The target is large ribosomal subunit protein eL22B from Dictyostelium discoideum: MPNVQKTVVKKSHKFVIDCTAPAGKIVDVAAFEKYLHDRIKVDNKVSNLGSNVVISKDKSKIIINTTIPFSKRYLKYLTKKFLKFKQIRDFLRVVATTKNTYELRYFNIGDSESQE

The starting antibody Fv, with its heavy chain (HC) and light chain (LC) each numbered sequentially: VH: QVQLVQSGAEVKKPGASVKVSCKASGYTFTKYYMNWVRQAPRQGLEWMGMIDPKDGSTRYAQKFKDRVTMTRDTSTSTVYMELSSLRSEDTAVYYCARGSSSKRLAASNYWGQGTLVTVSS VL: DIVMTQTPLSLSVTPGQPASISCRSSESPLNEYSYLYLYWYLHKPGQPPQLLIYLLFNRLSGVPDRFSGSGSGTDFTLKISRVEAEDVGVYYCMQSLQNPLTFGGGTKVEIK

Folding the sequences together gives this model.
């Protein structure tokens, strides 16, 4: 008697990094997309995305779609590393705006305190 | 709300010293650099130096390095700028101005009211 | 030291007309990695200086959108699309790429 397994529908997750503010000025979104593609580790290996992690661009937004458990905080870490690599970290904050979205914002000169 | 309140106007003779105070309120004093900027009559703005109130470390413009001392008192949230060996060309309005929390982003968006220092014989 | 040269030294503008202020640096406040260490201040009569623009093109909160900063290399511009009476004062560019921090010589804007 054959055992027919139903295809398990993988849970998909969508994350967004919104680069609208600095795009075309101090952030090259295409370079950032490539950086993420090259640096995201799956099973502790870089360049191992397969179909499990798909990175795309929608204008000035980077879209990350996953079918595996994936940490939003890991995206924040890599984003900060990219900003440091390009030596623009002093100009931009990485701000969580929704459950699945980070936004790159310029530092507000009066407003860097955590107690706001 | 952020406020910087400076000490009052002073009249000094050449060769004397002056110490201008700047009391900060409305924010975490040790988190932000403090700049000192002056303007002589009919002249532009001139940066003199900055102090990190957290540890008291300073950077001075070379022009003032041998004559200026910037200090702070964290218990009163006050910075001080002392300029020695005064000359008539040191007549100016002296401002404290709060910088950002990053030493690389040196913009100042809050300024004291200014302190006029007049040096005359 | 980086020298910041502003032109013109003064500018007399009919209300509602645009104004443009140039600032040139002796060395680029942009490094090879696109750091933007240029700022614009307004010093109105009887008031302390106020920050208008930071990081070349970012308006400080509360600054009207008729003010815009731009530039590249060593050449920078502050534009006022429609000058109003409250815009009178002396405008200064400033760089923070190198110590000492240095201001331009100032551009006086007045209404004619």
């Amino acid at each position: 008697m054959p055992n027919v397994q139903k295809t398990v529908v993988k849970k998909s997750h969508k994350f967004v990094i919104d680069c609208t503010a600095p795009a075309g000025k101090i952030v090259d979104v295409a370079a950032f997309e490539k950086y993420l593609h090259d640096r995201i580790k799956v099973d502790n290996k870089v360049s191992n995305l397969g179909s499990n992690v798909v990175i795309s661009k929608d204008k000035s937004k980077i879209i990350i779609n996953t079918t595996i458990p994936f940490s939003k905080r890991y995206l924040k870490y890599l984003t900060k590393k990219f900003l440091k690599f390009k030596q623009i970290r002093d100009f931009l904050r990485v701000v969580a705006t929704t459950k699945n979205t980070y936004e790159l914002r310029y530092f507000n000169i009066g407003d860097s305190e955590s107690q706001e | 709300q952020v406020q910087l309140v400076q000490s009052g106007a002073e009249v000094k003779k050449p060769g004397a010293s002056v110490k201008v105070s700047c009391k900060a309120s409305g924010y975490t004093f040790t988190k932000y650099y403090m700049n000192w900027v002056r303007q002589a009559p009919r002249q532009g703005l001139e940066w003199m130096g900055m102090i990190d109130p957290k540890d008291g470390s300073t950077r001075y413009a070379q022009k003032f390095k041998d004559r200026v001392t910037m200090t702070r008192d964290t218990s009163t949230s006050t910075v001080y700028m002392e300029l020695s060996s005064l000359r008539s060309e040191d007549t100016a309005v002296y401002y404290c101005a709060r910088g950002s929390s990053s030493k690389r982003l040196a913009a100042s968006n809050y300024w004291g009211q200014g302190t006029l220092v007049t040096v005359s014989s | 030291d980086i020298v910041m040269t502003q032109t013109p030294l003064s500018l007399s503008v009919t209300p509602g007309q645009p104004a443009s202020i140039s600032c040139r640096s002796s060395e680029s406040p942009l490094n090879e990695y696109s750091y933007l260490y240029l700022y614009w201040y307004l010093h109105k009569p009887g008031q302390p200086p106020q920050l208008l623009i930071y990081l070349l093109f970012n308006r400080l909160s509360g600054v009207p959108d008729r003010f815009s900063g731009s530039g590249s290399g060593t050449d920078f511009t502050l534009k006022i699309s429609r000058v109003e009476a409250e815009d009178v004062g002396v405008y200064y560019c400033m760089q923070s790429l190198q110590n000492p921090l240095t201001f331009g010589g100032g551009t006086k804007v007045e209404i004619k």

All structures and binding effects here are computed rather than measured, so they may be mistaken.

## Round 1: HC 104 and LC 55

HC R104→N / LC L55→W removes a charge from CDR-H3 and enlarges a CDR-L2 side chain. The starting design has no reliable docking position, so neither old residue has assignable contacts. The pair is predicted to be neutral. Placement remains uncertain, and the starting design stays as the template, the best design so far.

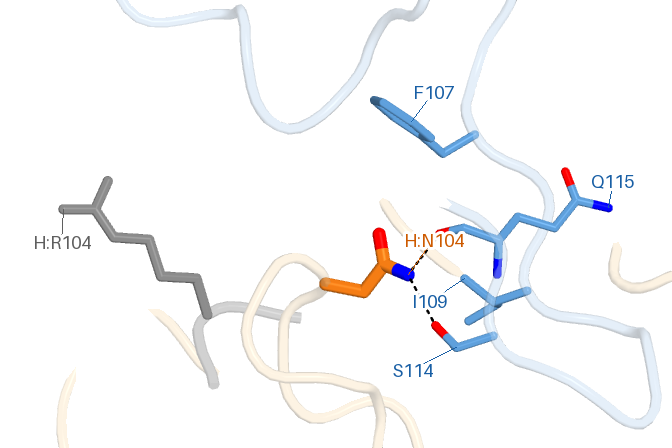
HC R104→N near target F107, I109, S114 and Q115, with the old binder overlaid on the new pose (old side chain gray, new orange, target residues blue). In every panel, a dashed line is a polar contact in that particular model; the text follows the consensus of the predictions, so the two can differ.

## Round 2: LC 33

LC Y33→F removes the hydroxyl from a CDR-L1 tyrosine whose contacts are still undefined. The result is a better predicted binder and becomes the template. F33 rests against target I26 and I88, a hydrophobic patch formed by a loop and a helix. A phenyl ring suits that surface, although these contacts don't explain why losing the hydroxyl helps.

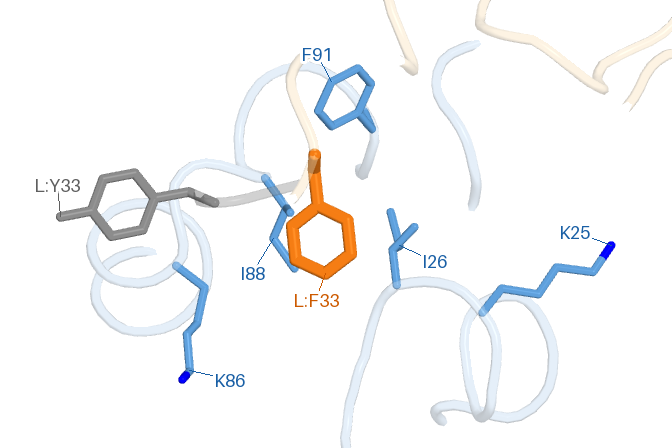
LC Y33→F near target I26, I88 and F91, with the old binder overlaid on the new pose.

## Round 3: LC 60

LC L60→A trims a CDR-L2 leucine that has no consistent target contact. It is predicted to be harmless, with no gain to carry forward. A60 makes no steady contact either. The pose shifts, bringing HC G26, Y27 and T28 against target E113 to Q115 in the C-terminal tail, apparently to no net advantage.

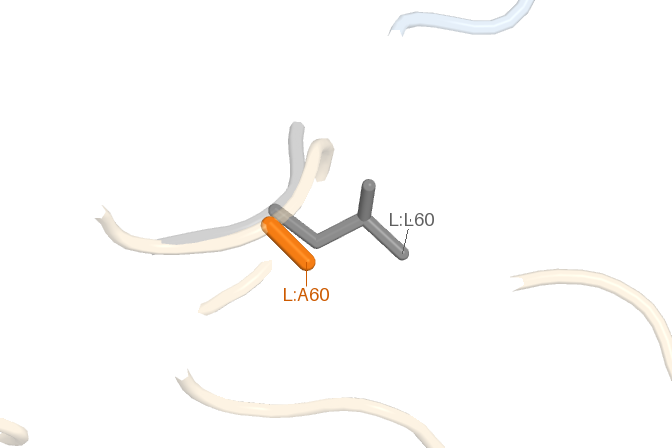
LC L60→A, with no target residue close enough to show.

## Round 4: HC 102 and 105

HC S102→R / HC L105→N alters CDR-H3, where S102 has no regular partner and L105 touches target F107. Together they are predicted to be neutral, and the template stays.

R102 forms salt bridges with target D90 and E113 and lies against F107, though close to the positive R89. N105 gives up the leucine's contact, while HC N109 picks up target I109. A gain may be cancelling a loss, but this pair alone cannot show that.

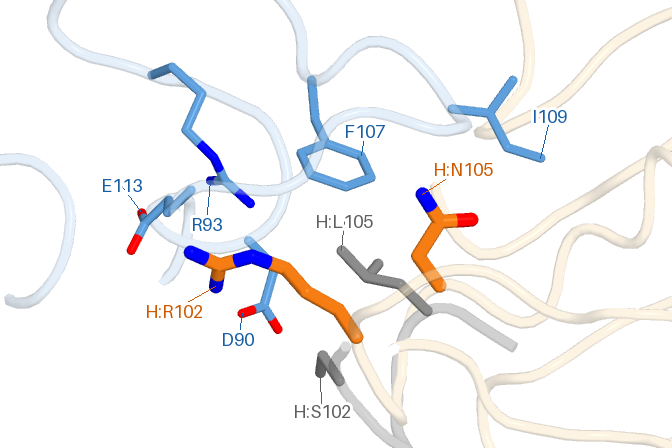
HC S102→R / HC L105→N with target D90, R93, F107, I109 and E113.

## Round 5: HC 103 and LC 58

In HC K103→P / LC N58→L, the CDR-H3 lysine has no lasting target contact and the CDR-L2 asparagine lies against target Y106. The combination is computed to be favorable, and both replacements join the template.

P103 has no steady partner either, and L58 keeps the contact with Y106. Leucine may suit that aromatic ring better than an amide does, and proline may stiffen CDR-H3. Either or both could be responsible.

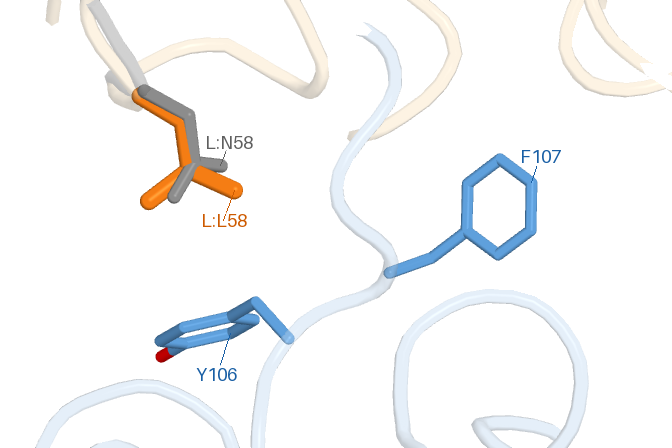
LC N58→L beside target Y106 and F107.

## Round 6: HC 102

HC S102→R now comes alone, again replacing a serine without consistent contacts. It is predicted to be slightly helpful and is kept.

R102 hydrogen-bonds to the backbone of target D90 and L92 and leans on F107. Elsewhere, HC Y32 meets target E113, and LC Y54 hydrogen-bonds to target N108. Arginine has the reach and the donor groups to engage backbone carbonyls, though repulsion from nearby target R89 may limit the gain.

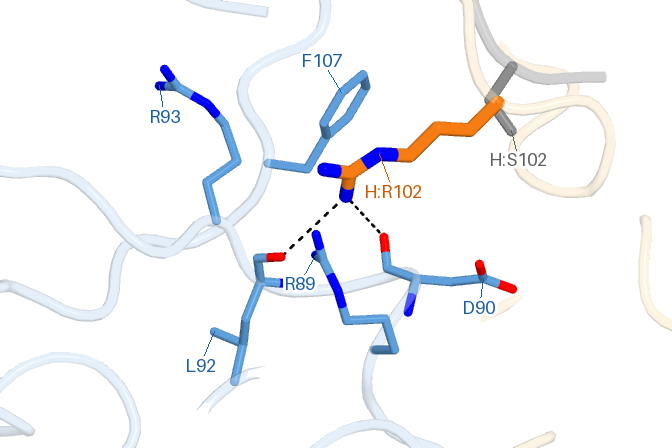
HC S102→R among target R89, D90, L92 and F107.

## Round 7: HC 101

HC S101→T adds a methyl group to a CDR-H3 serine that only grazes target F107. Predicted binding is about the same, so serine stays. T101 is just as marginal a contact, suggesting the methyl finds little to bury. HC Y32 trades target E113 for the D111 backbone, while HC N109 and LC Y54 lose hydrogen bonds to the target backbone.

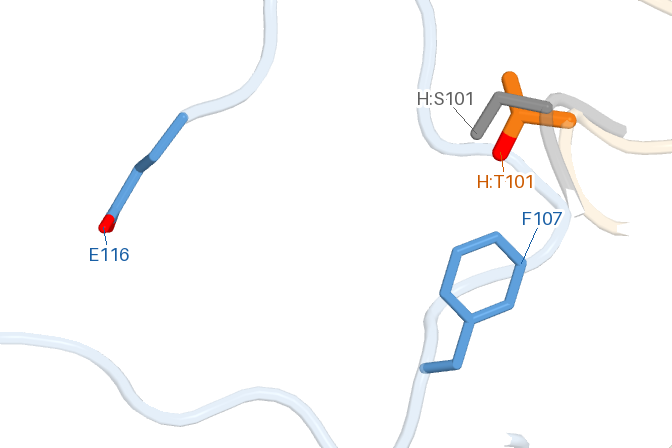
HC S101→T near target F107 and E116.

## Round 8: LC 31

LC N31→G removes a CDR-L1 side chain that touches and hydrogen-bonds to target Q87. The replacement is predicted to be harmless but is not adopted. G31 hardly reaches Q87 and LC L36 loses target I26, while HC K31 and R102 gain polar contacts with the target's tail. The bond to Q87 seems dispensable, perhaps because water can satisfy the same groups.

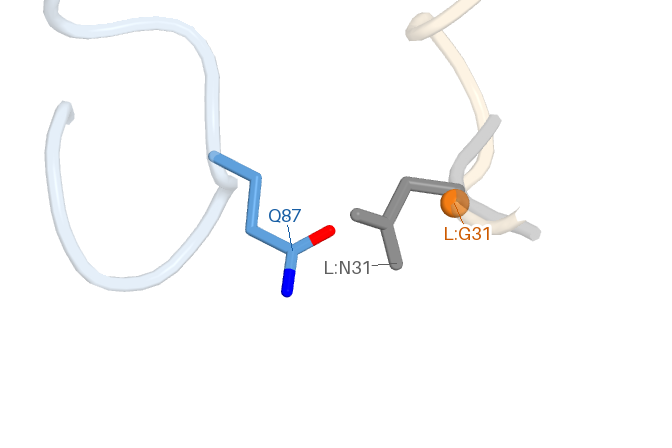
LC N31→G beside target Q87.

## Round 9: LC 33

LC F33→Y restores the hydroxyl on the ring that covers target I26 and I88. In this background it is predicted to be neutral, and the template keeps phenylalanine.

Y33 retains both contacts and adds a hydrogen bond to the I26 backbone, while HC N109 and LC Y54 lose hydrogen bonds. The patch appears to accept either ring, so the advantage in round 2 probably depends on the surrounding sequence.

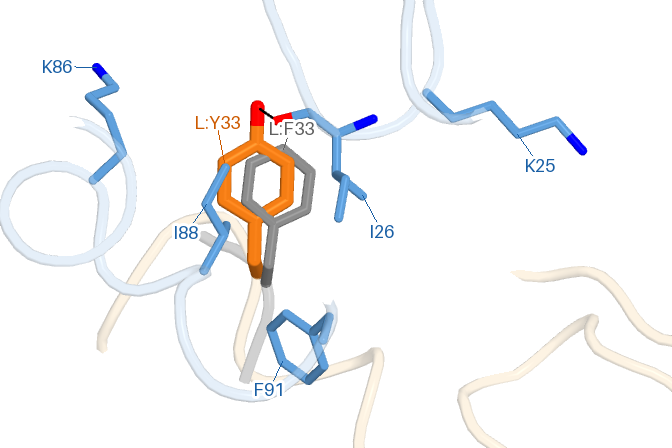
LC F33→Y with target I26, I88 and F91.

## Round 10: HC 102 and LC 58

HC R102→F / LC L58→W introduces two large aromatics. The arginine engages target F107 and the backbone of D90 and L92, and the leucine touches target Y106. This is a far poorer predicted binder and is dropped.

The Fv no longer docks in any dependable way. Phenylalanine cannot supply arginine's hydrogen bonds, and tryptophan may be too bulky beside Y106, but the damage cannot be assigned to either alone.

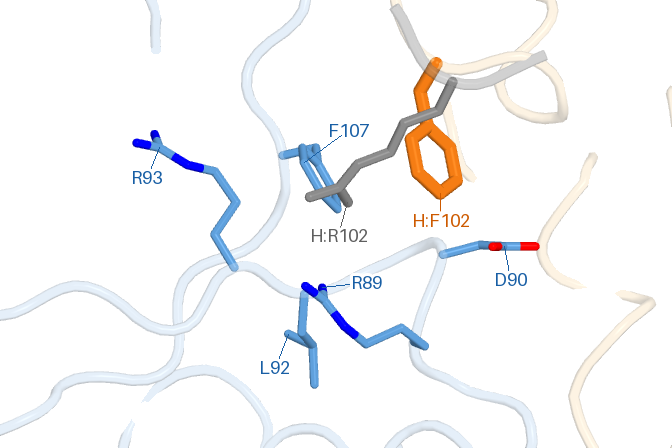
HC R102→F with target R89, D90, L92 and F107.

## Round 11: HC 32

HC Y32→H puts a smaller ring in CDR-H1, where tyrosine rests against target E113. The computed effect is neutral, leaving the template unchanged. H32 instead touches and hydrogen-bonds to target S112, and HC K31 forms a salt bridge with target E116. HC N109 and LC Y54 again lose hydrogen bonds. One set of tail contacts seems about as good as another.

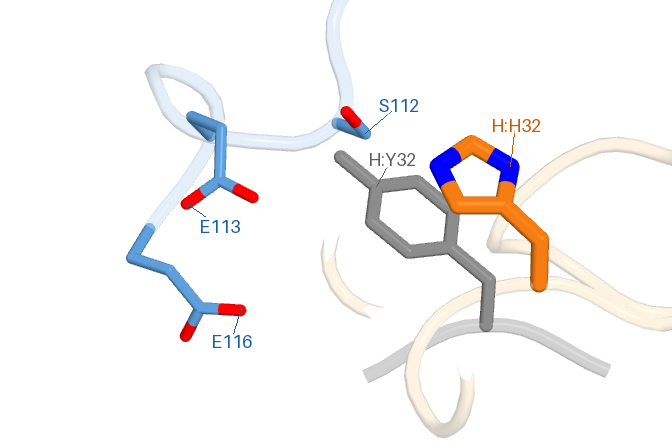
HC Y32→H near target S112, E113 and E116.

## Round 12: HC 109

HC N109→T replaces a CDR-H3 asparagine that touches target I109 and hydrogen-bonds to its backbone. The change is predicted to be harmless and is not carried forward. Threonine keeps the packing without the bond, and HC S100 moves from target F107 to I109. That bond probably contributes little, or a new salt bridge from HC K31 to target E116 offsets its loss.

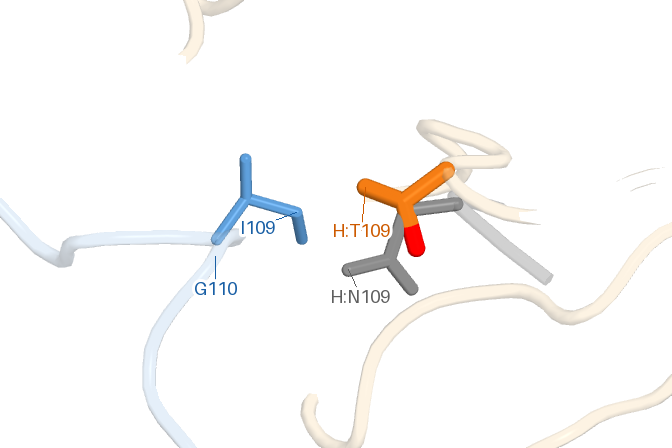
HC N109→T beside target I109 and G110.

## Round 13: HC 101

HC S101→F places a large ring where serine just brushes target F107. It is computed to be slightly unfavorable, so serine remains.

F101 contacts target F107 and Q115, but HC S100 and R102 both lose their packing against F107, settling against target I109 and D90 respectively. The ring may be competing with its own neighbors for the same surface, which the smaller threonine does not do.

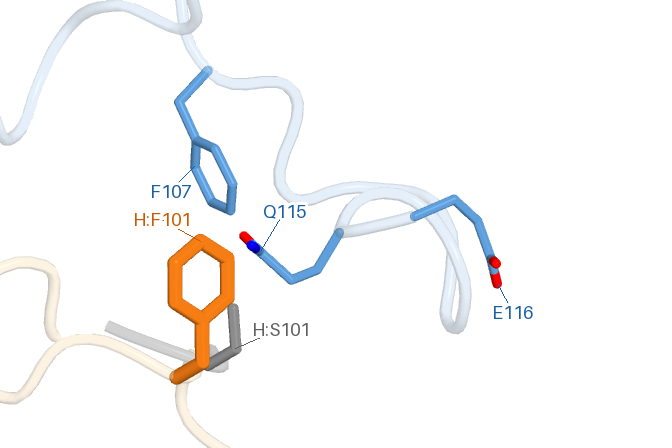
HC S101→F with target F107, Q115 and E116.

## Round 14: HC 109

HC N109→Y puts a longer, aromatic side chain in place of the asparagine bonded to the target I109 backbone. This replacement is predicted to be beneficial and enters the template.

The tyrosine lies against target G110. HC S100 gains target I109 as HC A107 loses it, and LC Y54 gains packing with target F107 while losing its bond to N108. Glycine leaves the backbone exposed, and a long side chain may cover it better than asparagine or threonine can.

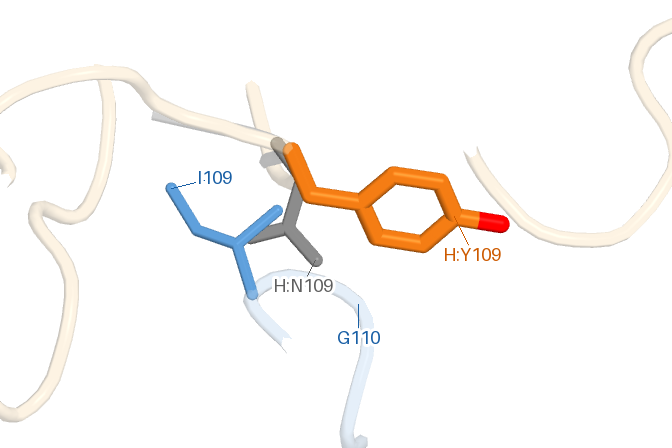
HC N109→Y beside target I109 and G110.

## Round 15: HC 105

HC L105→N, this time alone, swaps in an amide of similar size for a leucine that now contacts target D90, F91 and F107. It is predicted to be strongly deleterious, and leucine stays.

N105 hydrogen-bonds to the D90 backbone and still touches F91, but loses F107. The pose shifts, and HC S100 leaves target F107 and I109. A polar group is probably a poor filler between two phenylalanines. The same replacement may go unnoticed in round 4 because leucine has less contact to lose there and the incoming arginine compensates.

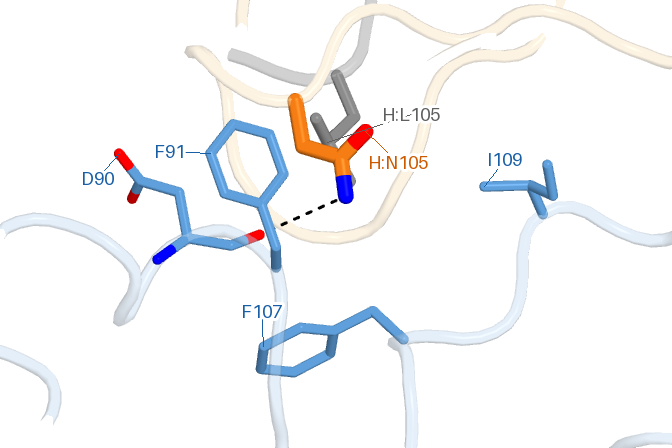
HC L105→N among target D90, F91, F107 and I109.

## Round 16: LC 33

LC F33→L exchanges the ring on target I26 and I88 for a smaller, branched hydrophobe. The variant is a much poorer predicted binder and is set aside.

L33 touches target Q87 and I88 but no longer I26. CDR-H3 also loses contacts: HC S100 with target F107 and I109, and HC R102 with the target L92 backbone. Since phenylalanine and tyrosine both span the two isoleucines, the site seems to need a ring's reach and shape as well as hydrophobicity.

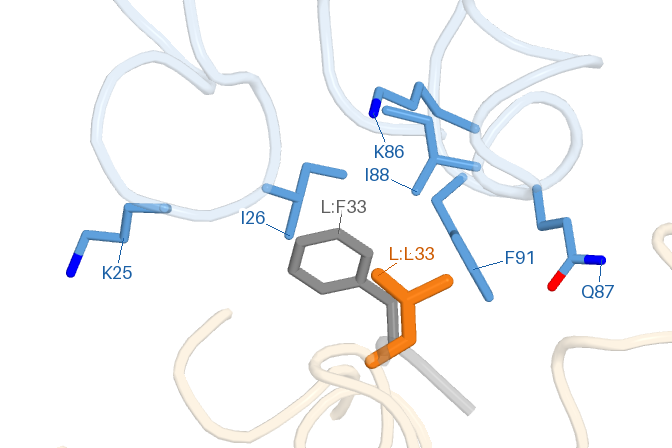
LC F33→L with target I26, Q87, I88 and F91.

## Round 17: HC 109

HC Y109→K replaces the ring over target G110 with a flexible, charged chain. The prediction is neutral, and tyrosine is retained. K109 also lies against G110, while HC S100 and LC Y54 lose some packing and HC K31 and S101 gain tail contacts. Across the four residues tried here, length appears to matter more than aromaticity.

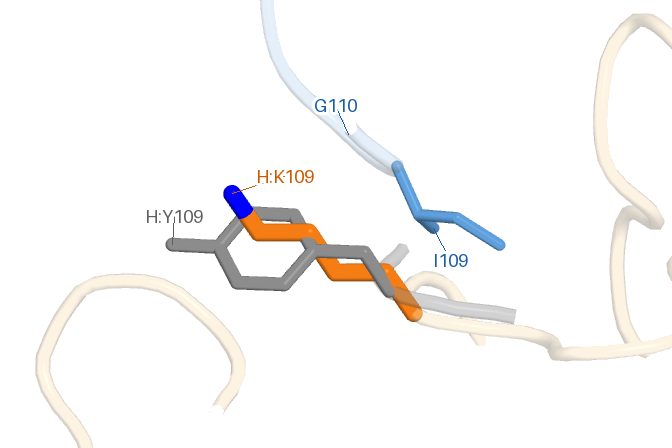
HC Y109→K beside target I109 and G110.

## Round 18: LC 54

LC Y54→L changes a framework residue next to CDR-L2. The tyrosine lies along target F107, N108 and I109 and hydrogen-bonds to the F107 backbone. Losing it is predicted to be very harmful, so the template stands.

L54 reaches only I109, and HC R102 loses its bonds to the target D90 and L92 backbone. New heavy-chain hydrogen bonds to target E113 do not compensate. Tyrosine likely holds this stretch in place, although the roles of its ring and hydroxyl are not separated here.

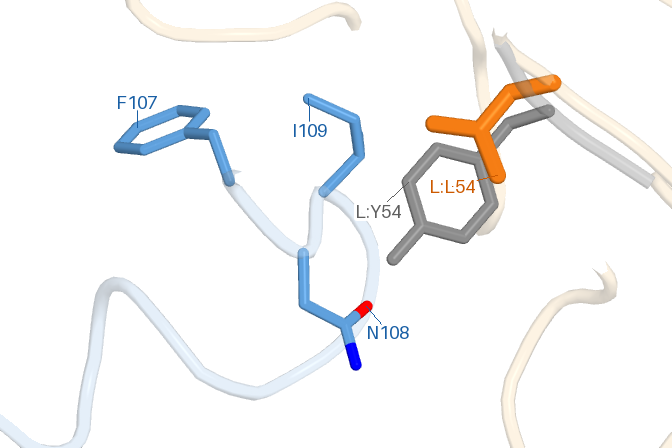
LC Y54→L with target F107, N108 and I109.

## Round 19: HC 31

HC K31→Y replaces a CDR-H1 lysine that only skims target S114. It is computed to be neither favorable nor unfavorable, and lysine stays. Y31 rests against target E113, while LC L36 loses target I26. Once more, a new contact with the end of the tail brings no net gain, possibly because that segment is mobile.

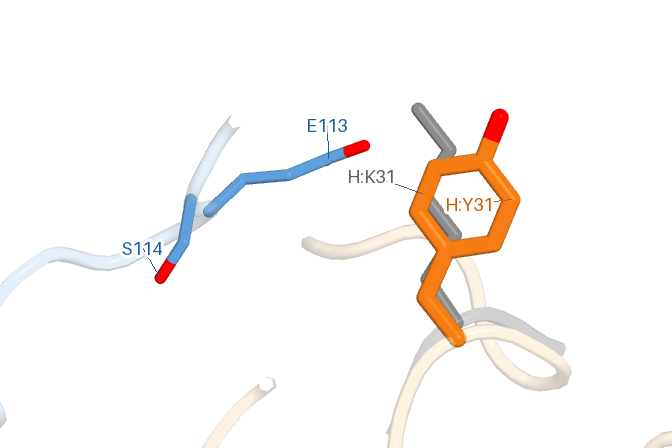
HC K31→Y near target E113 and S114.

## The resulting design and what the target favors

The best design is the template from round 14, carrying HC S102→R / HC K103→P / HC N109→Y / LC Y33→F / LC N58→L. It is a far better predicted binder than the start, with moderate confidence in its modelled interface.

Its sequence: VH: QVQLVQSGAEVKKPGASVKVSCKASGYTFTKYYMNWVRQAPRQGLEWMGMIDPKDGSTRYAQKFKDRVTMTRDTSTSTVYMELSSLRSEDTAVYYCARGSSRPRLAASYYWGQGTLVTVSS VL: DIVMTQTPLSLSVTPGQPASISCRSSESPLNEFSYLYLYWYLHKPGQPPQLLIYLLFLRLSGVPDRFSGSGSGTDFTLKISRVEAEDVGVYYCMQSLQNPLTFGGGTKVEIK

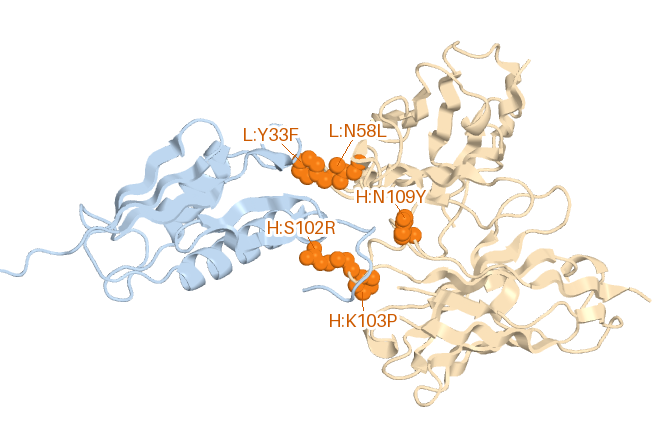
The whole final complex, with the target pale blue, the binder pale orange and side chains that differ from the start as orange spheres.

The predictions favor a binder that covers the target's hydrophobic residues and hydrogen-bonds to the backbone beside them. Three positions stand out. LC 33 needs an aromatic ring spanning target I26 and I88. HC 105 favors a nonpolar side chain such as leucine against target F91 and F107. LC 54, although in the framework, favors tyrosine along target F107 to I109. In the model, LC L36, Y37 and L55 also surround target F91, but none is tested alone.

Around that core, the predictions favor a long side chain at HC 109, tyrosine or lysine, to reach target G110. Arginine at HC 102 adds a little, probably through the target backbone around D90 and L92. HC P103 and LC L58 are supported only as a pair.

They argue against leucine at LC 33 or LC 54, asparagine at HC 105, large aromatics at HC 102 and LC 58 together and, more mildly, a bulky ring at HC 101. Contacts with the target's acidic tail, D111 to E116, come and go with little predicted effect and do not make up for lost packing in the core.